# A nanobody at the surface of a thioredoxin domain

The starting design is a nanobody (VHH) that sits against a thioredoxin domain protein from Archaeoglobaceae, mainly through its CDR2 and the neighbouring framework. None of these binders has been made or assayed, so every structure and binding effect is a prediction.

Target sequence: MIKAIVFTSDSCPYCRIFEKIVLNELKRKFPIEFEVVNISKNPDLAEKFNIEIVPTLILVKDGKVIGGFMGFSDLKTAEAAIKKQLKANCYGKCP

Starting design: DVQLQASGGGSVQAGGSLRLSCVASQNISNFSSLGWYRQVPGSQRERVALIQDEGTMYAGSVEGRFTISRDNAKNSIYLQMNNLKPEDSAVYYCRAATKKKYWGQGTQVTVSS

Computed backbone of the complex, before any changes:
């Protein structure tokens, strides 16, 4: 229903740090699907969602962006943002 | 062409609040992305807040303090900035985007300690 898409690129050191330090913990904490997309390999998808900076995490429901955060974000900030956005869009039915 | 007019900047002490406004010359529902950026002299323009589709996204440095909103009837986009800090001082630009990006003129925000 709701999933996370994380946009990265090959030439993005902050993307590697984000994946290792932040994304792995988000996957443990939130029982939603996380998909990692390389913008160099998927330019059409990046264009569809107007991705301008990596790393970027978006929350998608029914093909529409419902939230996310732009650029590198530490775990506490990212977790708080996702938790708030999931509550707003799940009416208490999601974690 | 789309014209964007930003306003609402000014000087405020740390901890204070300001509300920025941006009026578009077209219906803002025509854009897939609406947002606010900021720039300090000598630095790159930084993304602050976006409305995309049905969601909002914020830079980590402003999460919890800033709120972006829109009023389609007034063709306007707003940025409510609370608990302002000196590091928030910058020229703020609104932007509307489809495939092409349209920028407003900047409005200066100055936060003194």
């Amino acid at each position: 229903m709701i999933k996370a898409i994380v946009f990265t690129s090959d030439s993005c050191p902050y993307c590697r740090i984000f994946e290792k330090i932040v994304l792995n913990e988000l996957k443990r904490k939130f029982p939603i699907e996380f998909e990692v997309v390389n913008i160099s390999k998927n330019p059409d998808l990046a264009e569809k969602f107007n991705i301008e900076i990596v790393p970027t995490l978006i929350l998608v429901k029914d093909g529409k962006v419902i939230g996310g955060f732009m650029g590198f974000s530490d775990l506490k900030t990212a977790e708080a943002a996702i938790k708030k956005q999931l509550k707003a869009n799940c009416y208490g039915k999601c974690p | 062409d789309v014209q964007l007019q930003a306003s609402g900047g000014g000087s405020v002490q740390a901890g204070g609040s300001l509300r920025l406004s941006c009026v578009a010359s077209q219906n803002i529902s025509n854009f897939s992305s609406l947002g606010w950026y900021r720039q300090v002299p000598g630095s790159q323009r930084e993304r602050v807040a976006l409305i995309q589709d049905e969601g909002t996204m914020y830079a980590g440095s402003v999460e919890g303090r800033f709120t972006i909103s829109r009023d389609n009837a007034k063709n306007s986009i707003y940025l409510q900035m609370n608990n302002l800090k000196p590091e928030d001082s910058a020229v703020y630009y609104c932007r509307a985007a489809t495939k092409k990006k349209y920028w407003g003129q900047g409005t200066q925000v100055t936060v003194s300690s």

Residues are numbered sequentially along each chain, not by an antibody scheme.

The binder's CDR2 lies along the target's strand residues from Lys64 to Met70. Binder Asp53, Glu54 and Gly55 hydrogen-bond to the backbone of target Val65, while binder Gln52 bonds to the backbone of target Phe49. Binder Met57 covers target Gly67 and Gly68, and joins binder Arg47 and Leu50 around target Met70. To one side, Glu52 in a target loop accepts a hydrogen bond from binder Tyr37 and forms salt bridges with Arg95 and Lys101 of the binder's CDR3. Binder Glu63 rests on Thr77 in a target helix.

Each variant is made from, and compared with, the best design so far, called the template.

## CDR1, CDR2 and the surface around target Asn50

The substitution S33H, in CDR1, gives a large predicted gain. The original serine only grazes Asn50 in a target loop, whereas histidine rests against it. The larger, still polar ring plausibly fills space that serine cannot reach, while suiting an asparagine neighbour. This variant becomes the template.

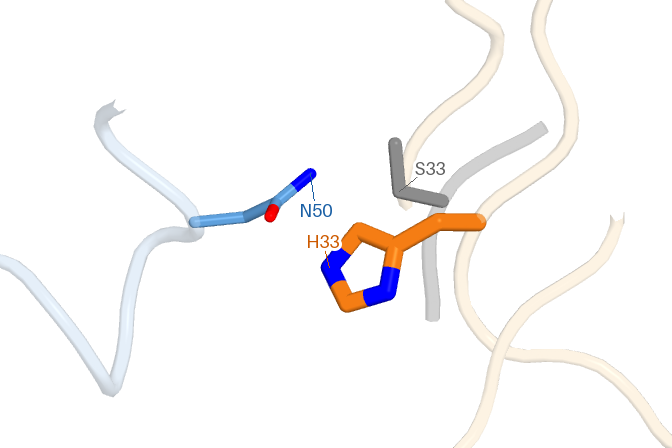
S33H beside target Asn50, with the old side chain in gray, the new one in orange and the target residue in blue. Dashes in these pictures mark polar contacts in a single prediction; only those that persist from model to model count as bonds in the text.

With Q52I, in CDR2, predicted affinity is much lower. Isoleucine keeps the contact with target Val65 but has no amide to hydrogen-bond to the backbone of target Phe49. Binder Met57 also trades its contact with target Gly67 for one with Phe69. On this template, hydrophobic contact apparently does not make up for the lost bond, and binder Gln52 stays.

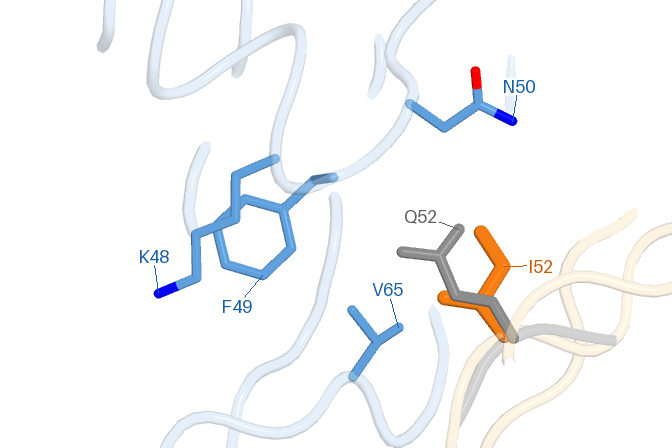
Q52I with target Lys48, Phe49, Asn50 and Val65.

The S32E variant, altered in CDR1, is superior by the score. Neither serine nor glutamate touches the target consistently, so direct contact does not explain the result. Elsewhere, binder Gln52 gains a hydrogen bond to target Asn50, and the backbones of binder Gly60 and target Met70 form another, which suggests an indirect effect on the fit. The template now carries Glu32 and His33.

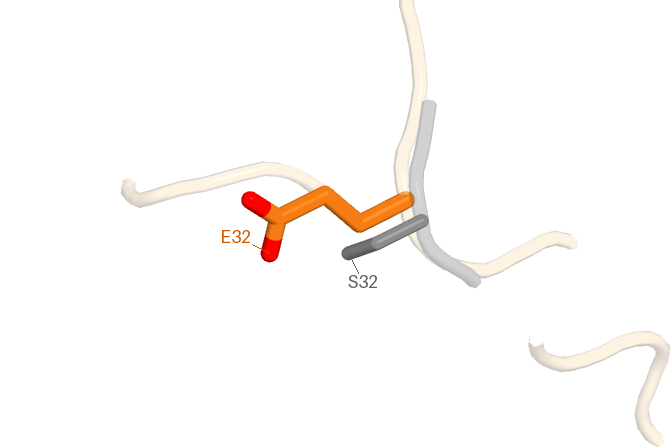
S32E, with no target residue near enough to be drawn.

Q52I, made on this updated template, brings a large predicted loss. Binder Gln52 now bonds to both target Asn50 and the backbone of target Phe49, and isoleucine gives up both while staying against target Val65. Binder Met57 gains contact with target Phe69 and loses it with Val65. The polar contacts seem to matter in this setting too, and the substitution is dropped.

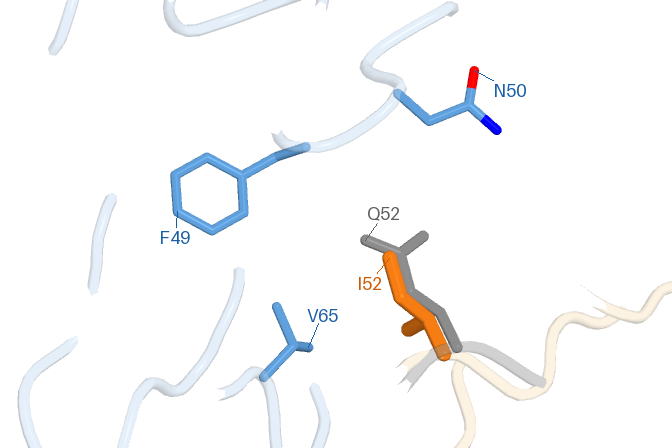
Q52I with target Phe49, Asn50 and Val65.

For L50F, at the start of CDR2, predicted affinity is far lower. Leucine sits against target Met70, but phenylalanine only brushes that residue and target Asn50. Binder Gln52 loses its hydrogen bonds, and a new salt bridge between binder Glu54 and target Lys64 does not compensate. A bigger hydrophobic side chain need not pack better: the rigid ring probably fits poorly and disturbs its neighbours. The template keeps Leu50.

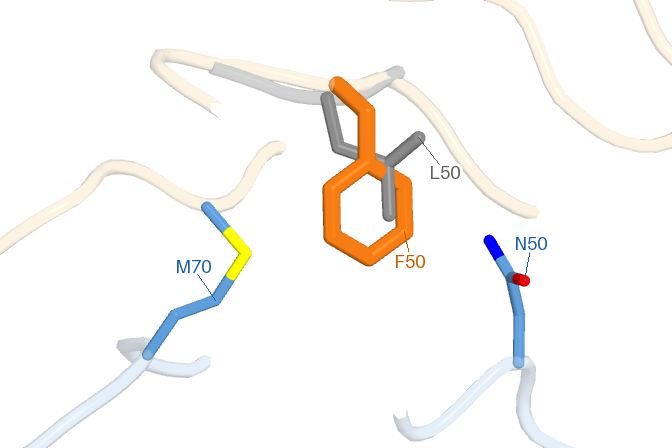
L50F with target Asn50 and Met70.

## CDR2 along target Lys64 to Met70

D53K reverses a charge in CDR2, and the variant is far inferior by the score. Aspartate lies against target Lys64 and Val65 and hydrogen-bonds to the latter's backbone. With lysine, the binder cannot be placed reliably, so there are no new contacts to interpret. Loss of that bond and repulsion from target Lys64 are both plausible causes. The template is unchanged.

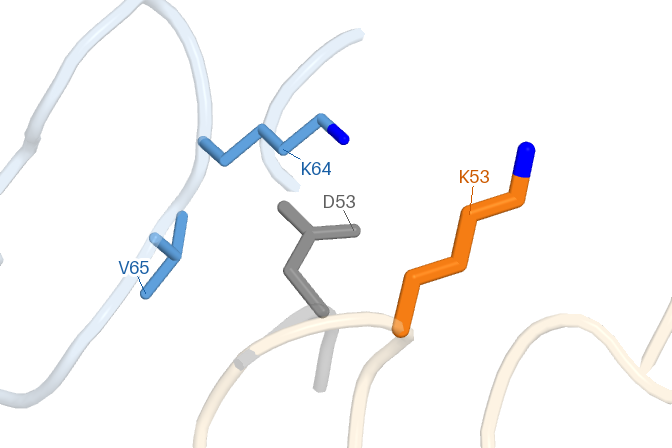
D53K with target Lys64 and Val65.

A59I, at the far end of CDR2, yields a predicted gain. Alanine hardly reaches target Met70, while isoleucine settles against it. A branched hydrocarbon suits methionine's flexible, nonpolar side chain, and this appears to outweigh two lost contacts: that of binder Met57 with target Val65, and the backbone bond between binder Gly60 and target Met70. Ile59 joins Glu32 and His33 in the template.

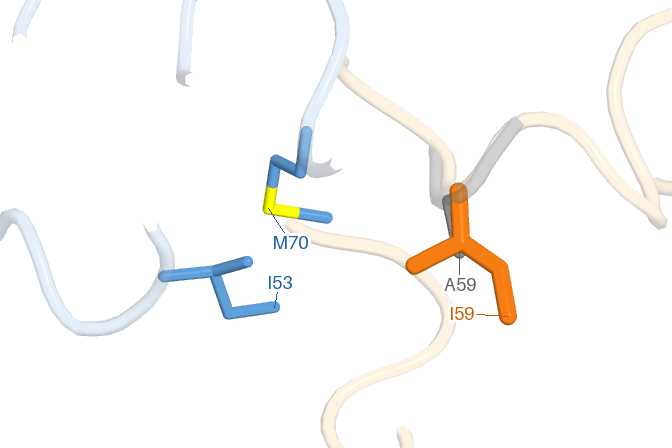
A59I with target Ile53 and Met70.

Predicted affinity is lower with the CDR2 substitution E54G. Glutamate makes a backbone-to-backbone hydrogen bond with target Val65, which glycine could in principle keep. Yet glycine makes no lasting contact, and neighbouring binder Gly55 loses its own bond to the same residue. Consecutive glycines may leave the loop too flexible to hold its backbone in position. The template retains Glu54.

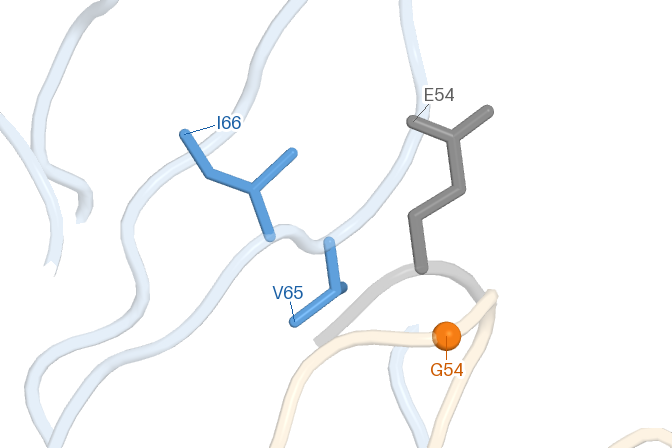
E54G with target Val65 and Ile66.

Q52D places a shorter, acidic side chain in CDR2 and produces a large predicted loss. Glutamine bonds to target Asn50 and the Phe49 backbone and touches target Val65, whereas the aspartate variant has no dependable binding arrangement. Aspartate has less reach, normally cannot donate a side-chain hydrogen bond, and is costly to bury. Any of these could contribute, and the variant is set aside.

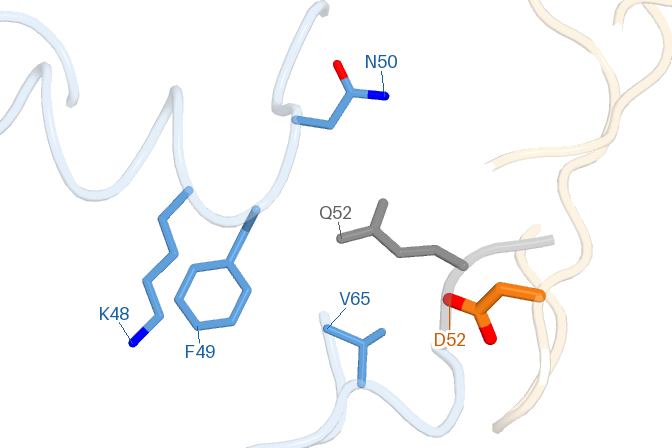
Q52D with target Lys48, Phe49, Asn50 and Val65.

The Y58I variant, also in CDR2, is inferior by the score. Tyrosine and isoleucine make the same backbone hydrogen bond with target Met70, and binder Gly60 even regains its bond there. The losses lie elsewhere: binder Leu50 leaves target Met70, binder Gln52 no longer bonds to target Asn50, and binder Met57 leaves target Gly67. The tyrosine may therefore help position the rest of CDR2, and it stays in the template.

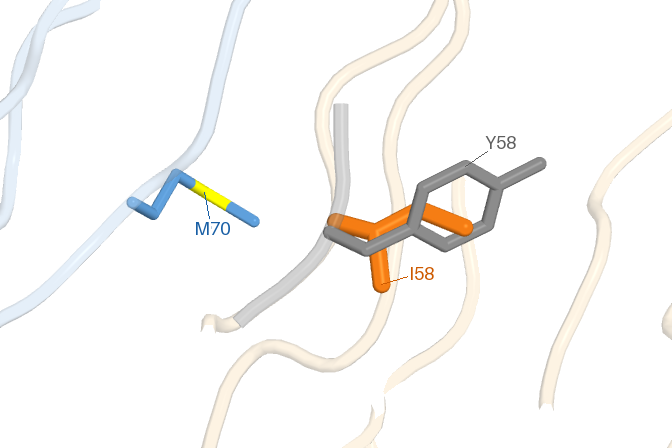
Y58I with target Met70.

## The CDR2 turn and its flanks around target Val65

Q52I, made on the template that includes Ile59, leaves predicted affinity essentially unchanged. As before, isoleucine keeps the contact with target Val65 and forfeits the bonds to target Phe49 and Asn50. Binder Met57 again gains target Phe69, but this time gives up nothing. That difference, or the added packing from binder Ile59, may cushion the substitution, though the contacts do not settle why. The value of glutamine's hydrogen bonds seems to depend on the rest of the interface. The template keeps Gln52.

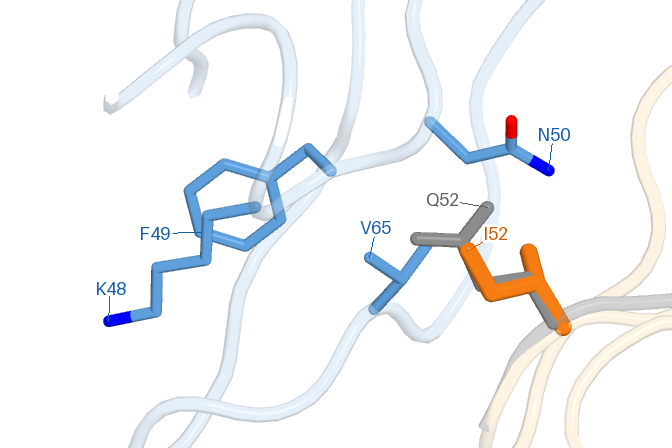
Q52I with target Lys48, Phe49, Asn50 and Val65.

A large predicted loss follows from D53S in CDR2. Serine still touches target Val65, but lacks aspartate's hydrogen bond to that backbone and its contact with target Lys64. Since serine is neutral, repulsion cannot be the whole explanation at this position, and aspartate probably contributes something of its own. The substitution is not carried forward.

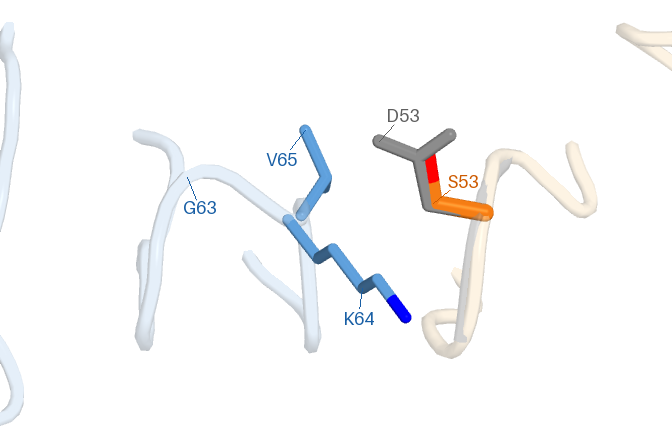
D53S with target Gly63, Lys64 and Val65.

With M57S, further along CDR2, the variant is far inferior by the score. Methionine stretches over target Ile58, Gly67, Gly68 and Met70, while the serine variant yields no trustworthy placement. Glycines have no side chains, so they leave room on the target strand for a long, flexible, nonpolar partner. Serine is probably too small and polar to cover it. Binder Met57 remains.

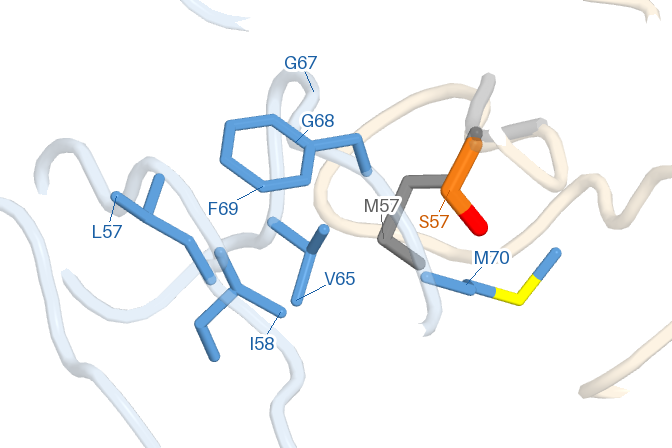
M57S laid onto the template's pose, with target Leu57, Ile58, Val65, Gly67, Gly68, Phe69 and Met70.

T56F, at the adjacent CDR2 position, makes predicted affinity much lower. Threonine only skims target Ile66, Gly67, Gly68 and Gln85, and with phenylalanine the modelled complex becomes too uncertain to read. Light contact does not always mean spare room: the ring may crowd the target strand, or the binder may miss threonine's preference for an extended backbone. The template keeps Thr56.

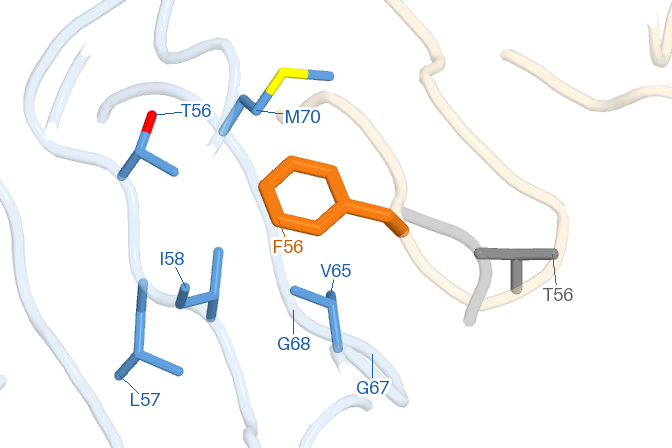
T56F with the target's Thr56, Leu57, Ile58, Val65, Gly67, Gly68 and Met70.

G55S adds a small side chain to the CDR2 turn and gives a large predicted loss. Glycine bonds backbone to backbone with target Val65. Serine also hydrogen-bonds to that backbone and adds contact with target Ile66, while binder Met57 regains target Val65. However, binder Gln52 no longer touches that valine, and binder Glu54 loses its backbone bond to it. Glycine can adopt backbone angles that strain other residues, and the turn may rely on them. The variant is discarded.

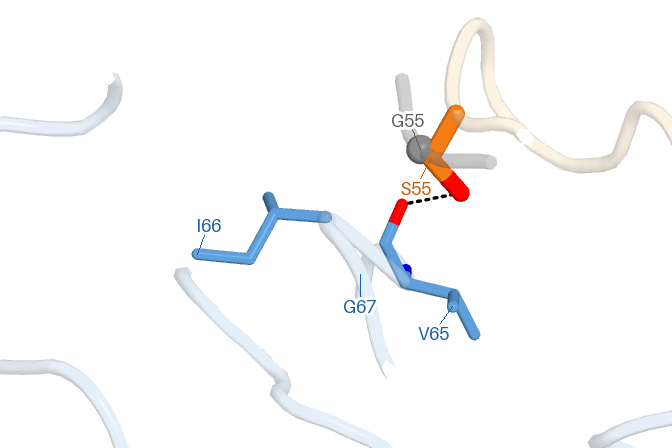
G55S with target Val65, Ile66 and Gly67.

For D53A, in the same turn, predicted affinity is far lower. Alanine keeps only the contact with target Val65, losing aspartate's bond to its backbone and the contact with target Lys64. Binder Gln52 also loses its bond to target Asn50. Together, the lysine, serine and alanine variants suggest that aspartate's hydrogen bonding, perhaps helped by its negative charge near target Lys64, anchors the turn. The template keeps Asp53.

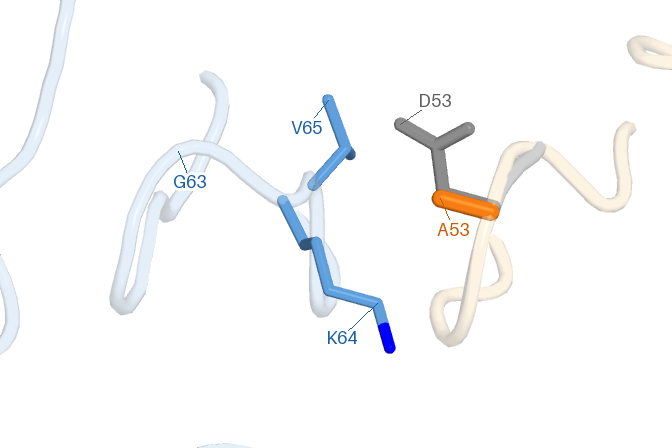
D53A with target Gly63, Lys64 and Val65.

## The whole interface

The best design carries S32E, S33H and A59I. It shows a large predicted gain over the starting design, and its interface is modelled with confidence.

Final design: DVQLQASGGGSVQAGGSLRLSCVASQNISNFEHLGWYRQVPGSQRERVALIQDEGTMYIGSVEGRFTISRDNAKNSIYLQMNNLKPEDSAVYYCRAATKKKYWGQGTQVTVSS

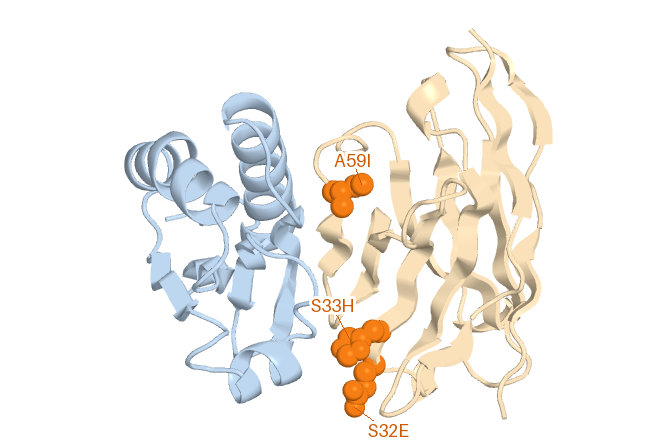
The final complex, with the target in pale blue, the binder in pale orange and the side chains changed by S32E, S33H and A59I as orange spheres.

The predictions favor a binder whose CDR2 hydrogen-bonds to the target backbone at Val65 and Met70 and covers the nearby surface with nonpolar side chains. On the binder, that means a long, flexible Met57 over the target's glycines, and aliphatic Leu50 and Ile59 against target Met70. In the binder's turn they favor acidic Asp53, Glu54 over glycine, and Gly55, followed by a compact Thr56, with aromatic Tyr58 as a likely support.

Around target Asn50, they favor polar side chains with enough reach, binder His33 and Gln52, although isoleucine can replace the glutamine once binder Ile59 is present. Binder Glu32 is preferred without steady contact of its own. In the final model, binder Tyr37, Arg47 and Arg95 meet target Glu52 with a hydrogen bond and salt bridges, and binder Glu63 rests on target Thr77 and Ala81, but no variant probes these positions.

On the binder, the predictions argue against phenylalanine's bulk at positions 50 and 56, aspartate at 52, removing the aspartate at 53, a small polar residue at 57, and adding or removing glycine in the CDR2 turn.